# Fitting a minibinder to an MpsC family protein

The site posed a problem of mixed chemistry. It was mostly helical and nonpolar, with small alanines set among leucine, valine and isoleucine side chains, yet it also held charged groups. A binder had to cover that uneven surface without crowding it or leaving a charge stranded away from water.

The target was a Na-translocating system protein of the MpsC family from Janibacter melonis, possibly a single domain of it. All complexes here were computer models, and all binding outcomes were predictions drawn from them.

Target sequence: MSATTGDRPVPAPAHRASPRPLGEWKQEILRVYNQVNKEVAGLGVTRQRVHVEDDHLLVVATHHRLPALATITAADPSLGRRADVAVIDAGKALLRARLVDELGIGVLSVLKDYDPVAEVAATVVLLGAPLPVTGRGASRGPDDTVVGTPPMC

Starting binder sequence: MTEVEREAQALAEEAIEFFKPRPGAVQMRIVVEALKDDPPSLLKLLKAIKVEMKVIEAEEKRRRGQ

Predicted complex (target, then binder):
């Protein structure tokens, strides 16, 4: 493929979103995550936390699944796992689509797994560039409380 | 294995219809599709789901009886 000579790197997907405060990013990411979980994971989503880093988002969430899947997992662990993976894969695809379409986030990849004993899922959304965060860089840090903040000289 | 396949298909259709107006509708379709080429495994899973459907129906009837 000619892509290999100058195209080995597919350009990282760009973010289409305008800058937002970090707290708004976290709220919107959790909203989308919750909506996706309600659509594909079944019953009950509890406690979600999002961590935003320059090269990824991490969401750790506790949720229950259909009771029948717990019953199957106890009797036939490999079958229970197959069912979990199918739901995981569908959830990853939908999450990617919703982050792109609703939030304008450029997504390189989504990684996810679920531990049915702890009832916890961990999702990593890989980013090609940092999210555009309001005040990122310099101007919000030490200068928020203004005391001689513009250099006088 | 026409008998197992037929039974799995019938139960899958029943489960998908049952969950249409309920939480888990999409998850049910996902799981059925993922196991469609393994009817014995699909049937095993659907039998457990049938038990859960009966529990859900009983609870719904109890709430309506209020």
């Amino acid at each position: 493929m000619s892509a290999t000579t100058g195209d080995r790197p597919v350009p990282a997907p760009a973010h289409r979103a305008s800058p937002r405060p970090l707290g708004e990013w976290k709220q919107e990411i959790l909203r989308v995550y919750n909506q996706v979980n309600k659509e594909v994971a079944g019953l009950g989503v509890t406690r979600q936390r999002v961590h935003v880093e320059d090269d990824h988002l991490l969401v750790v969430a506790t949720h229950h699944r259909l009771p029948a899947l717990a019953t199957i997992t106890a009797a036939d662990p490999s079958l229970g796992r197959r069912a979990d993976v199918a739901v995981i894969d569908a959830g990853k695809a939908l999450l990617r689509a919703r982050l792109v379409d609703e939030l304008g986030i450029g997504v390189l990849s989504v990684l996810k797994d679920y531990d049915p004993v702890a009832e916890v899922a961990a999702t990593v959304v890989l980013l090609g560039a940092p999210l555009p965060v309001t005040g990122r860089g310099a101007s919000r840090g030490p200068d928020d409380t203004v005391v001689g903040t513009p250099p006088m000289c | 294995m026409t008998e197992v396949e037929r039974e799995a298909q019938a139960l899958a259709e029943e489960a998908i219809e049952f969950f249409k107006p309920r939480p888990g509708a999409v998850q049910m379709r996902i799981v059925v599709e993922a196991l469609k080429d393994d009817p014995p495994s699909l049937l095993k899973l659907l039998k457990a789901i049938k038990v859960e459907m009966k529990v859900i129906e009983a609870e719904e009837k109890r709430r309506r009886g209020q």

The 66-residue binder met the target mainly through its second and third helices. Its Val26, Gln27, Ile30, Val31 and Leu35 lay along helix 2, Asp38 sat in the following loop, and Lys44, Ala48, Ile49 and Glu52 lay along helix 3. Each step mutated a binder residue in the incumbent, the best design so far, and compared the result with it.

## Step 1: p.Gln27Phe

The predicted consequence of p.Gln27Phe was a loss in binding. The binder's glutamine had hydrogen-bonded to the backbone of target Ala41 and rested against target Ala41, Leu66 and Val87. Phenylalanine reached target Leu69 but gave up Ala41, and binder Val26 lost target Val40. The rigid ring may have fitted awkwardly, and it was not kept.

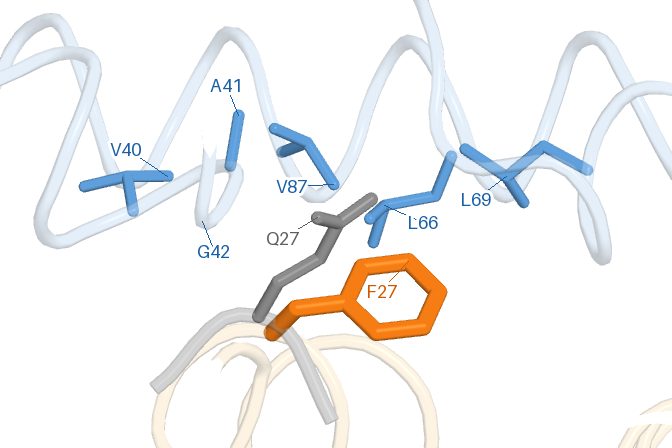
Binder p.Gln27Phe near target Ala41, Leu66, Leu69 and Val87, with the old side chain gray, the new one orange and target residues blue. In every panel, a dashed line is a polar contact in that particular model; some don't hold up in repeat predictions, and the text doesn't count them.

## Step 2: p.Ala34Val

In the model, p.Ala34Val made the binder far less sticky toward the target. The helix 2 alanine had only grazed target Ala86, and with valine no reliable complex emerged. The branched side chain perhaps lacked room or disturbed the helix, so alanine stayed.

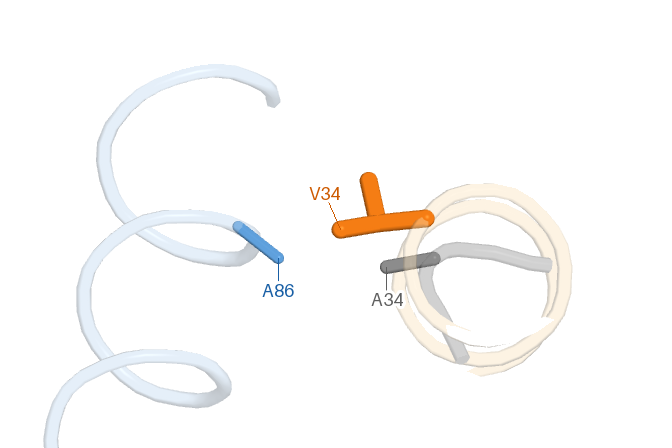
Binder p.Ala34Val beside target Ala86.

## Step 3: p.Ala48Val

With p.Ala48Val introduced, binding was expected to weaken. Alanine had sat against target Ile72, and valine touched target Thr71 as well. However, binder Gln27 lost its packing against target Ala41, and binder Ile49 lost target Ala68. The added bulk may have propped the surfaces apart, and the mutation was dropped.

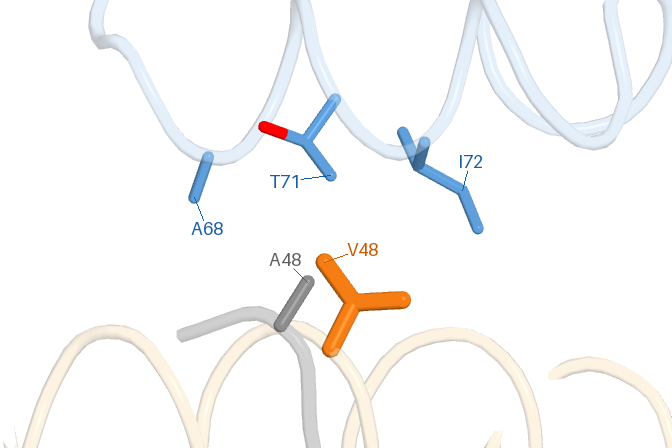
Binder p.Ala48Val with target Ala68, Thr71 and Ile72.

## Step 4: p.Asp38Asn

Relative to the incumbent, p.Asp38Asn was predicted to bind far worse. The loop aspartate had formed a salt bridge with target Arg82, whereas asparagine hardly reached it. Since the two side chains are similar in size, the missing charge was the likeliest cause. Aspartate was retained.

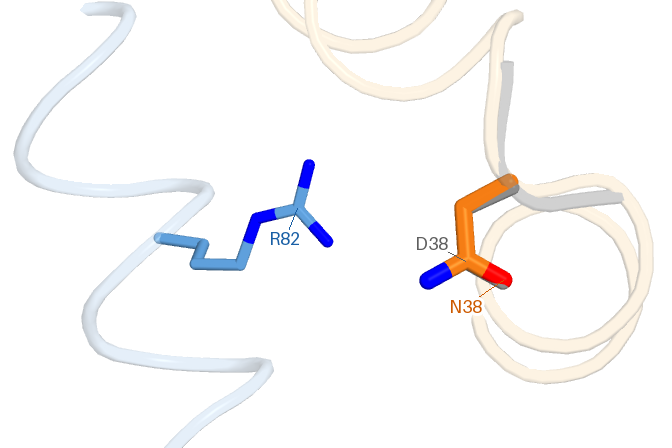
Binder p.Asp38Asn opposite target Arg82.

## Step 5: p.Glu52Asp

For p.Glu52Asp, the computed result was a loss in binding. Like glutamate, aspartate lay against target Pro67 and Ala68 and hydrogen-bonded to the Ala68 backbone. Binder Lys44 gained target Ile72, while binder Gln27 lost its hydrogen bond to target Ala41. The shorter side chain possibly shifted the whole binder, and it was set aside.

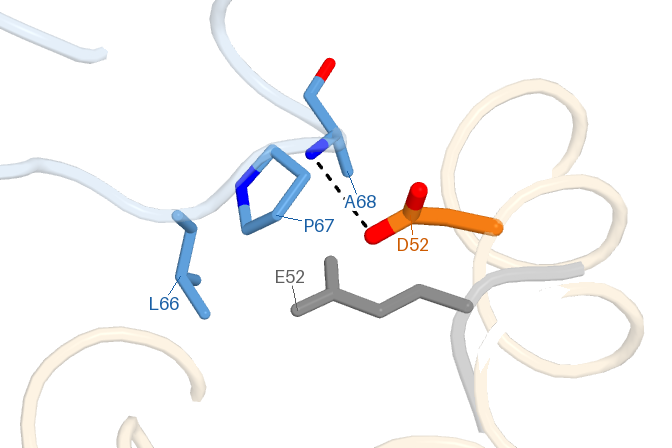
Binder p.Glu52Asp with target Leu66, Pro67 and Ala68.

## Step 6: p.Lys44Glu

The p.Lys44Glu mutation left the modelled binder much less sticky. Lysine had lain against target Asp76 and Leu79 and formed a salt bridge with Asp76. Glutamate yielded no dependable pose, plausibly because attraction had turned into repulsion. The incumbent stood.

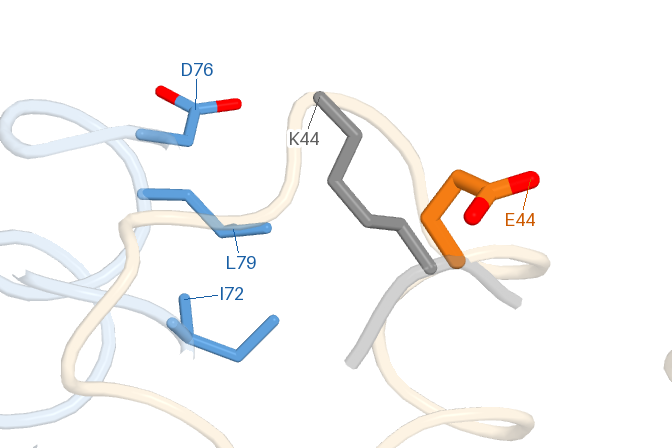
Binder p.Lys44Glu, laid onto the earlier design's pose, near target Ile72, Asp76 and Leu79.

## Step 7: p.Ser41Leu

Introducing p.Ser41Leu was predicted to weaken binding sharply. This helix 3 serine had been at the edge of contact with target Leu79 and Arg82, and the leucine variant could not be placed with confidence. Crowding or a disturbed helix start were possible causes, though the contacts did not settle it. Serine stayed.

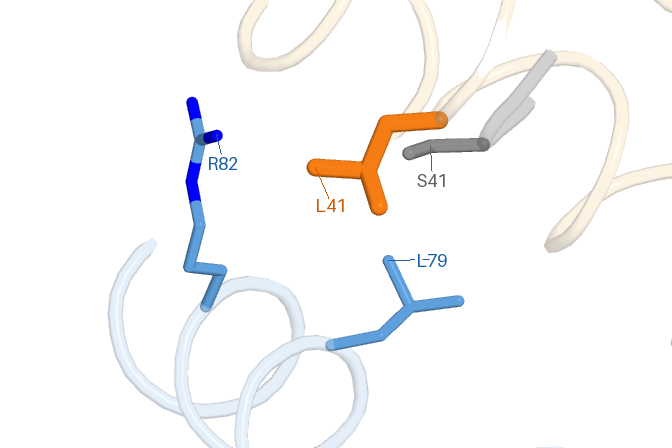
Binder p.Ser41Leu near target Leu79 and Arg82.

## Step 8: p.Ile49Ser

Against the incumbent, p.Ile49Ser probably bound worse, according to the model. Isoleucine had covered target Ala68, which serine scarcely touched. Binder Glu52 gained a hydrogen bond to target Thr71, but binder Gln27 no longer packed against target Ala41. The new bond apparently did not repay the lost nonpolar cover, and isoleucine was kept.

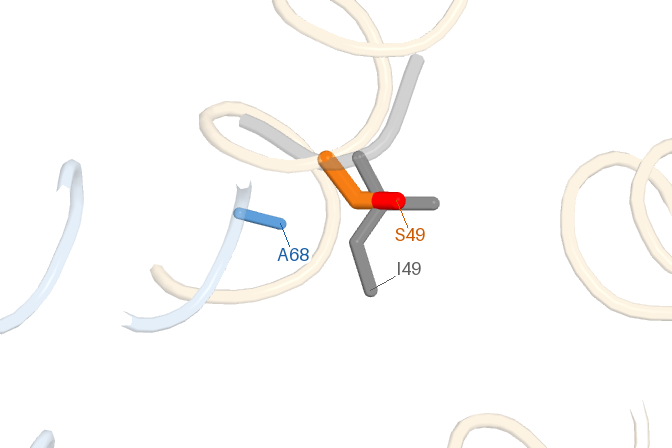
Binder p.Ile49Ser beside target Ala68.

## Step 9: p.Gln27Asp

The predicted consequence of p.Gln27Asp was a large loss. Aspartate preserved the hydrogen bond to the target Ala41 backbone, but packed against target Val40 instead of Ala41, Leu66 and Val87. Binder Val26 lost target Glu39 and Val40, and binder Ile30 lost target Val87, although binder Lys44 gained target Ile72. A short, charged group seemed ill suited to this nonpolar patch even with the bond intact. It was discarded.

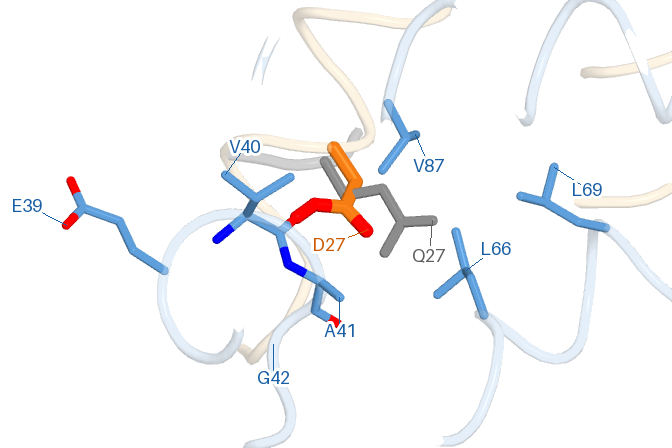
Binder p.Gln27Asp among target Glu39, Val40, Ala41, Leu66 and Val87.

## Step 10: p.Gln27Met

In the model, p.Gln27Met made the binder stickier toward the target. Methionine gave up glutamine's hydrogen bond and its contacts with target Ala41 and Val87, settling against target Leu66 and Leu69. Binder Leu45 and Ile49 both gained target Ile72, while binder Ile30 lost target Val87. A flexible nonpolar chain probably adapted to the patch better than an amide, a rigid ring or a charge. This variant became the incumbent.

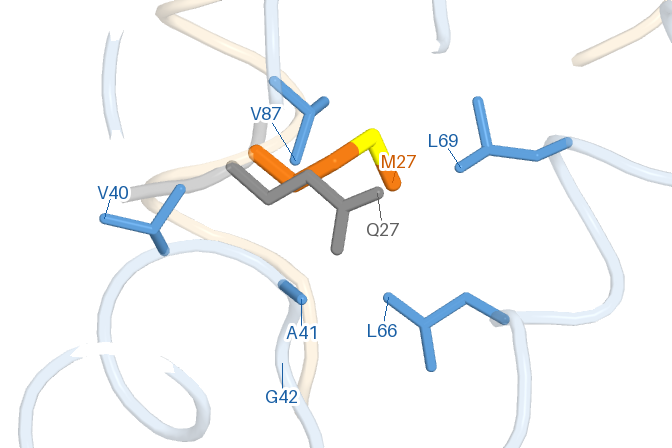
Binder p.Gln27Met among target Ala41, Leu66, Leu69 and Val87.

## Step 11: p.Leu35Tyr

With p.Leu35Tyr added to the Met27 design, binding was expected to weaken greatly. Leucine had rested on target Leu79. Tyrosine also touched target Arg82 and Ala83 and hydrogen-bonded to the Leu79 and Ala83 backbones. Binder Met27 moved from target Leu69 toward Val40 and Ala41, binder Val31 lost target Ala83, and binder Ile49 lost target Ile72. The ring seemingly made its contacts at its neighbors' expense, and leucine stayed.

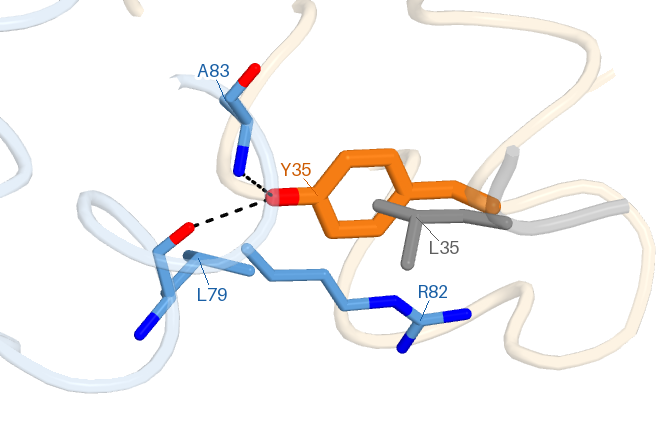
Binder p.Leu35Tyr with target Leu79, Arg82 and Ala83.

## Step 12: p.Lys44Glu

Relative to the Met27 incumbent, p.Lys44Glu was predicted to bind worse. This time a pose was obtained, with glutamate lying against target Asp76 and Leu79 as lysine had. The salt bridge had given way to neighboring negative charges, which supported repulsion as the explanation in both backgrounds. Lysine was retained.

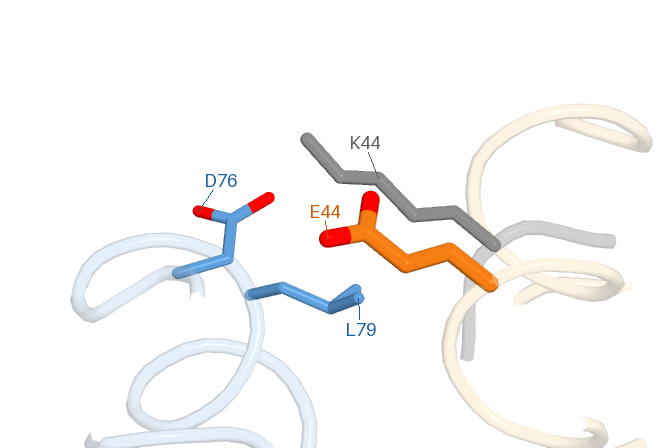
Binder p.Lys44Glu beside target Asp76 and Leu79.

## Step 13: p.Val31Phe

For p.Val31Phe, the computed result was a gain in binding. Valine had reached only target Ala83, whereas phenylalanine spanned target Leu69, Ala83 and Val87. Binder Met27 traded target Leu69 for Ala41 and Val87, and binder Pro23 gained target Gly42. Binder Leu45 drew back from target Ile72, and binder Lys44 stopped packing against target Asp76 but kept the salt bridge. The ring probably filled nonpolar space that valine had left empty. The new incumbent carried Met27 and Phe31.

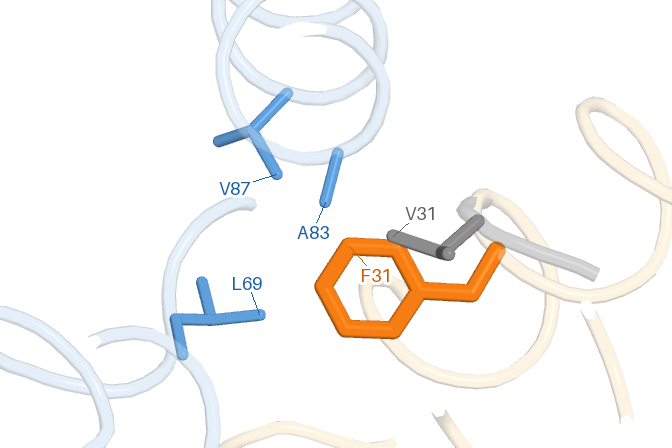
Binder p.Val31Phe with target Leu69, Ala83 and Val87.

## Step 14: p.Leu45Asp

The p.Leu45Asp mutation made the modelled binder far less sticky. The helix 3 leucine had only brushed target Leu69, Ile72 and Leu79, yet aspartate gave no credible complex. A charge was probably costly in those oily surroundings, and leucine may also have supported the binder's own fold. It stayed.

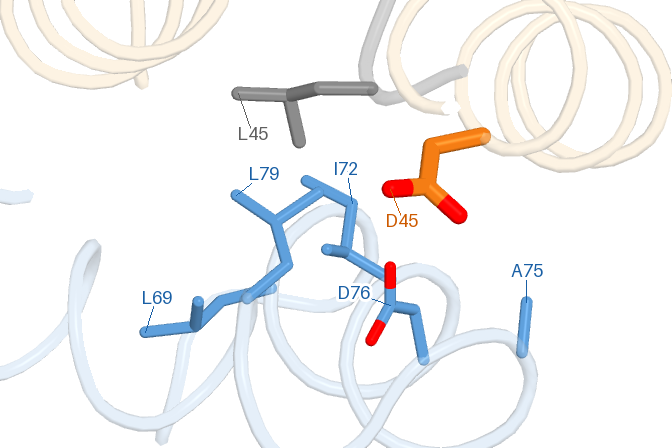
Binder p.Leu45Asp near target Leu69, Ile72, Asp76 and Leu79.

## Step 15: p.Phe31Lys

Introducing p.Phe31Lys was predicted to weaken binding severely. The ring had bridged target Leu69, Ala83 and Val87, and with lysine the model found no trustworthy arrangement. That patch offered no partner for a positive charge, which likely explained the result. Phenylalanine was kept.

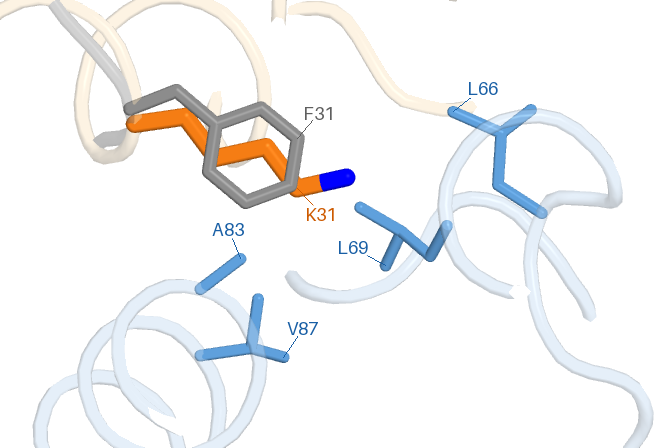
Binder p.Phe31Lys, laid onto the earlier design's pose, among target Leu66, Leu69, Ala83 and Val87.

## Step 16: p.Ala48Lys

Compared with the incumbent, p.Ala48Lys was expected to bind much worse. Alanine had fitted against target Ala68 and Ile72, while lysine lay against target Thr71 and Ile72. Binder Leu45 regained target Ile72, but binder Ser41 lost its contact with target Leu79. As with valine, a larger side chain seemed to spoil a close approach, perhaps aggravated here by charge. Alanine remained.

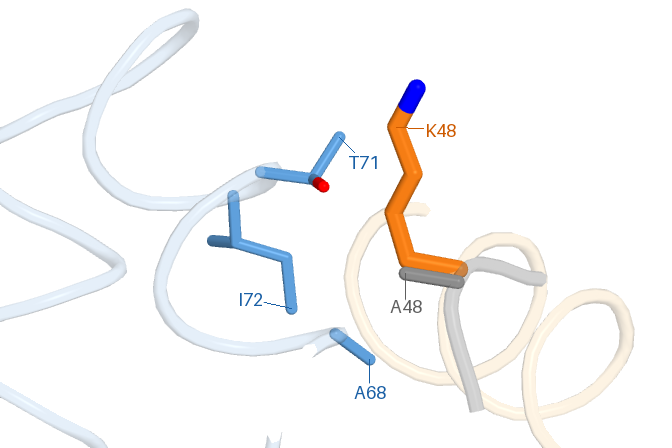
Binder p.Ala48Lys with target Ala68, Thr71 and Ile72.

## Step 17: p.Leu35His

The predicted consequence of p.Leu35His was a large loss. Histidine abandoned leucine's partner, target Leu79, for target Arg82, which also gained a hydrogen bond to the backbone of binder Ala34. Like tyrosine, this polar ring appeared to be a poor substitute for aliphatic packing, and it was not adopted.

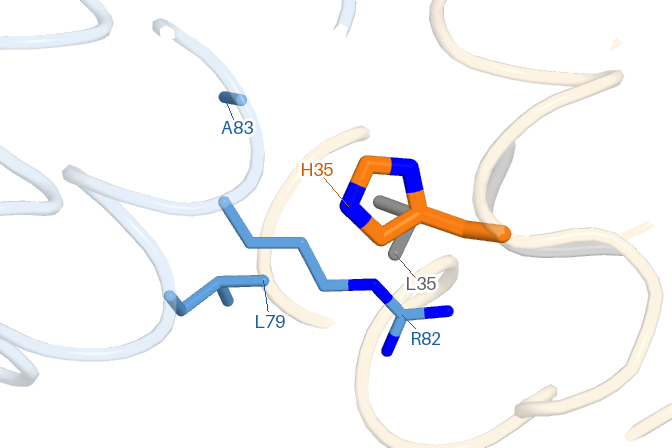
Binder p.Leu35His with target Leu79, Arg82 and Ala83.

## Step 18: p.Met27Val

In the model, p.Met27Val left the binder much less sticky. Methionine had stretched across target Ala41, Leu66 and Val87, but valine touched only Leu66. Binder Phe31 picked up target Leu66, and binder Glu52 lost it. Nonpolar character alone seemed insufficient without reach and flexibility, so methionine stayed.

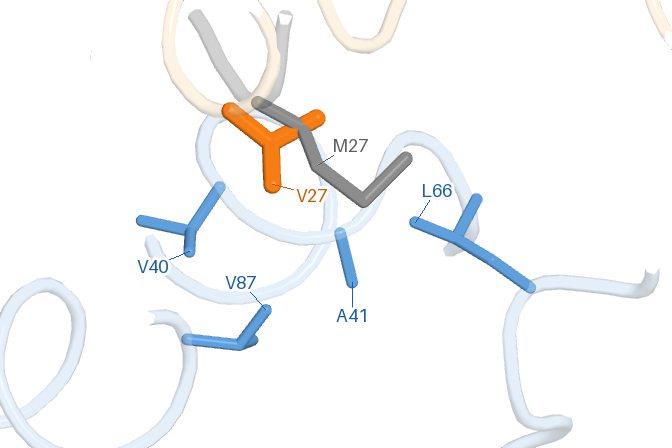
Binder p.Met27Val among target Val40, Ala41, Leu66 and Val87.

## Step 19: p.Leu35Ile

With p.Leu35Ile introduced, binding was expected to weaken. Leucine had sat firmly on target Leu79, whereas isoleucine only skimmed target Leu79 and Arg82. Because the two are isomers, the position of the branch was the probable cause. Leucine was retained.

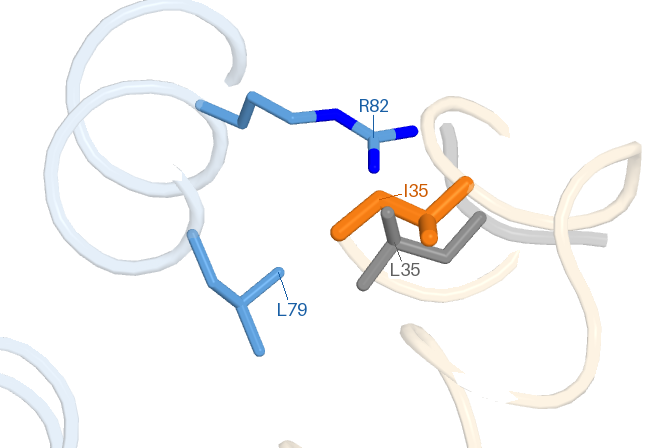
Binder p.Leu35Ile near target Leu79 and Arg82.

## The final design

The best design overall was p.Gln27Met/p.Val31Phe. It was predicted to bind far better than the starting binder, with a confidently modelled interface.

Final binder sequence: MTEVEREAQALAEEAIEFFKPRPGAVMMRIFVEALKDDPPSLLKLLKAIKVEMKVIEAEEKRRRGQ

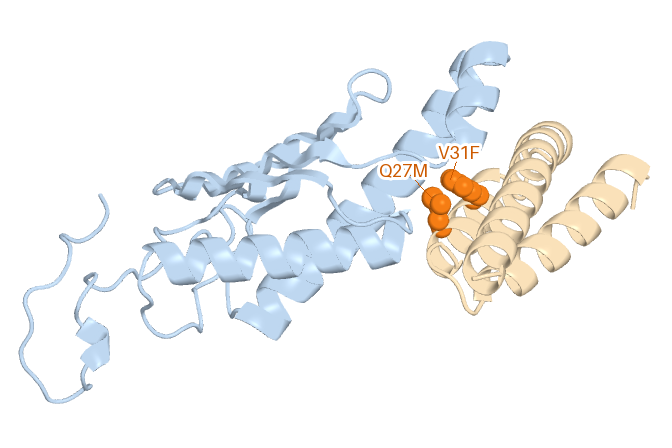
The final complex, with the target pale blue, the binder pale orange and the side chains that differ from the start as orange spheres.

## What the target asked of a binder

The predictions favored a well-filled nonpolar center. That meant flexible methionine at binder position 27, against target Ala41, Leu66 and Val87, and phenylalanine at 31, against target Leu69, Ala83 and Val87. Binder Leu35 on target Leu79 outperformed every replacement tried, and binder Leu45 and Ile49 were favored over small polar residues despite their light contact in the final model. Binder Pro23, Val26 and Ile30 also lined the interface but were never varied.

Around that center, the models favored matched charges, with binder Asp38 facing target Arg82 and binder Lys44 facing target Asp76. Glutamate was preferred to the shorter aspartate at binder position 52, near target Leu66 and Pro67.

The changes to avoid, on these predictions, were added bulk at binder Ala34, Ser41 and Ala48, charges at binder positions 27, 31 and 45, polar rings at 35, and loss of either salt bridge. Extra hydrogen bonds did not rescue variants that gave up nonpolar packing.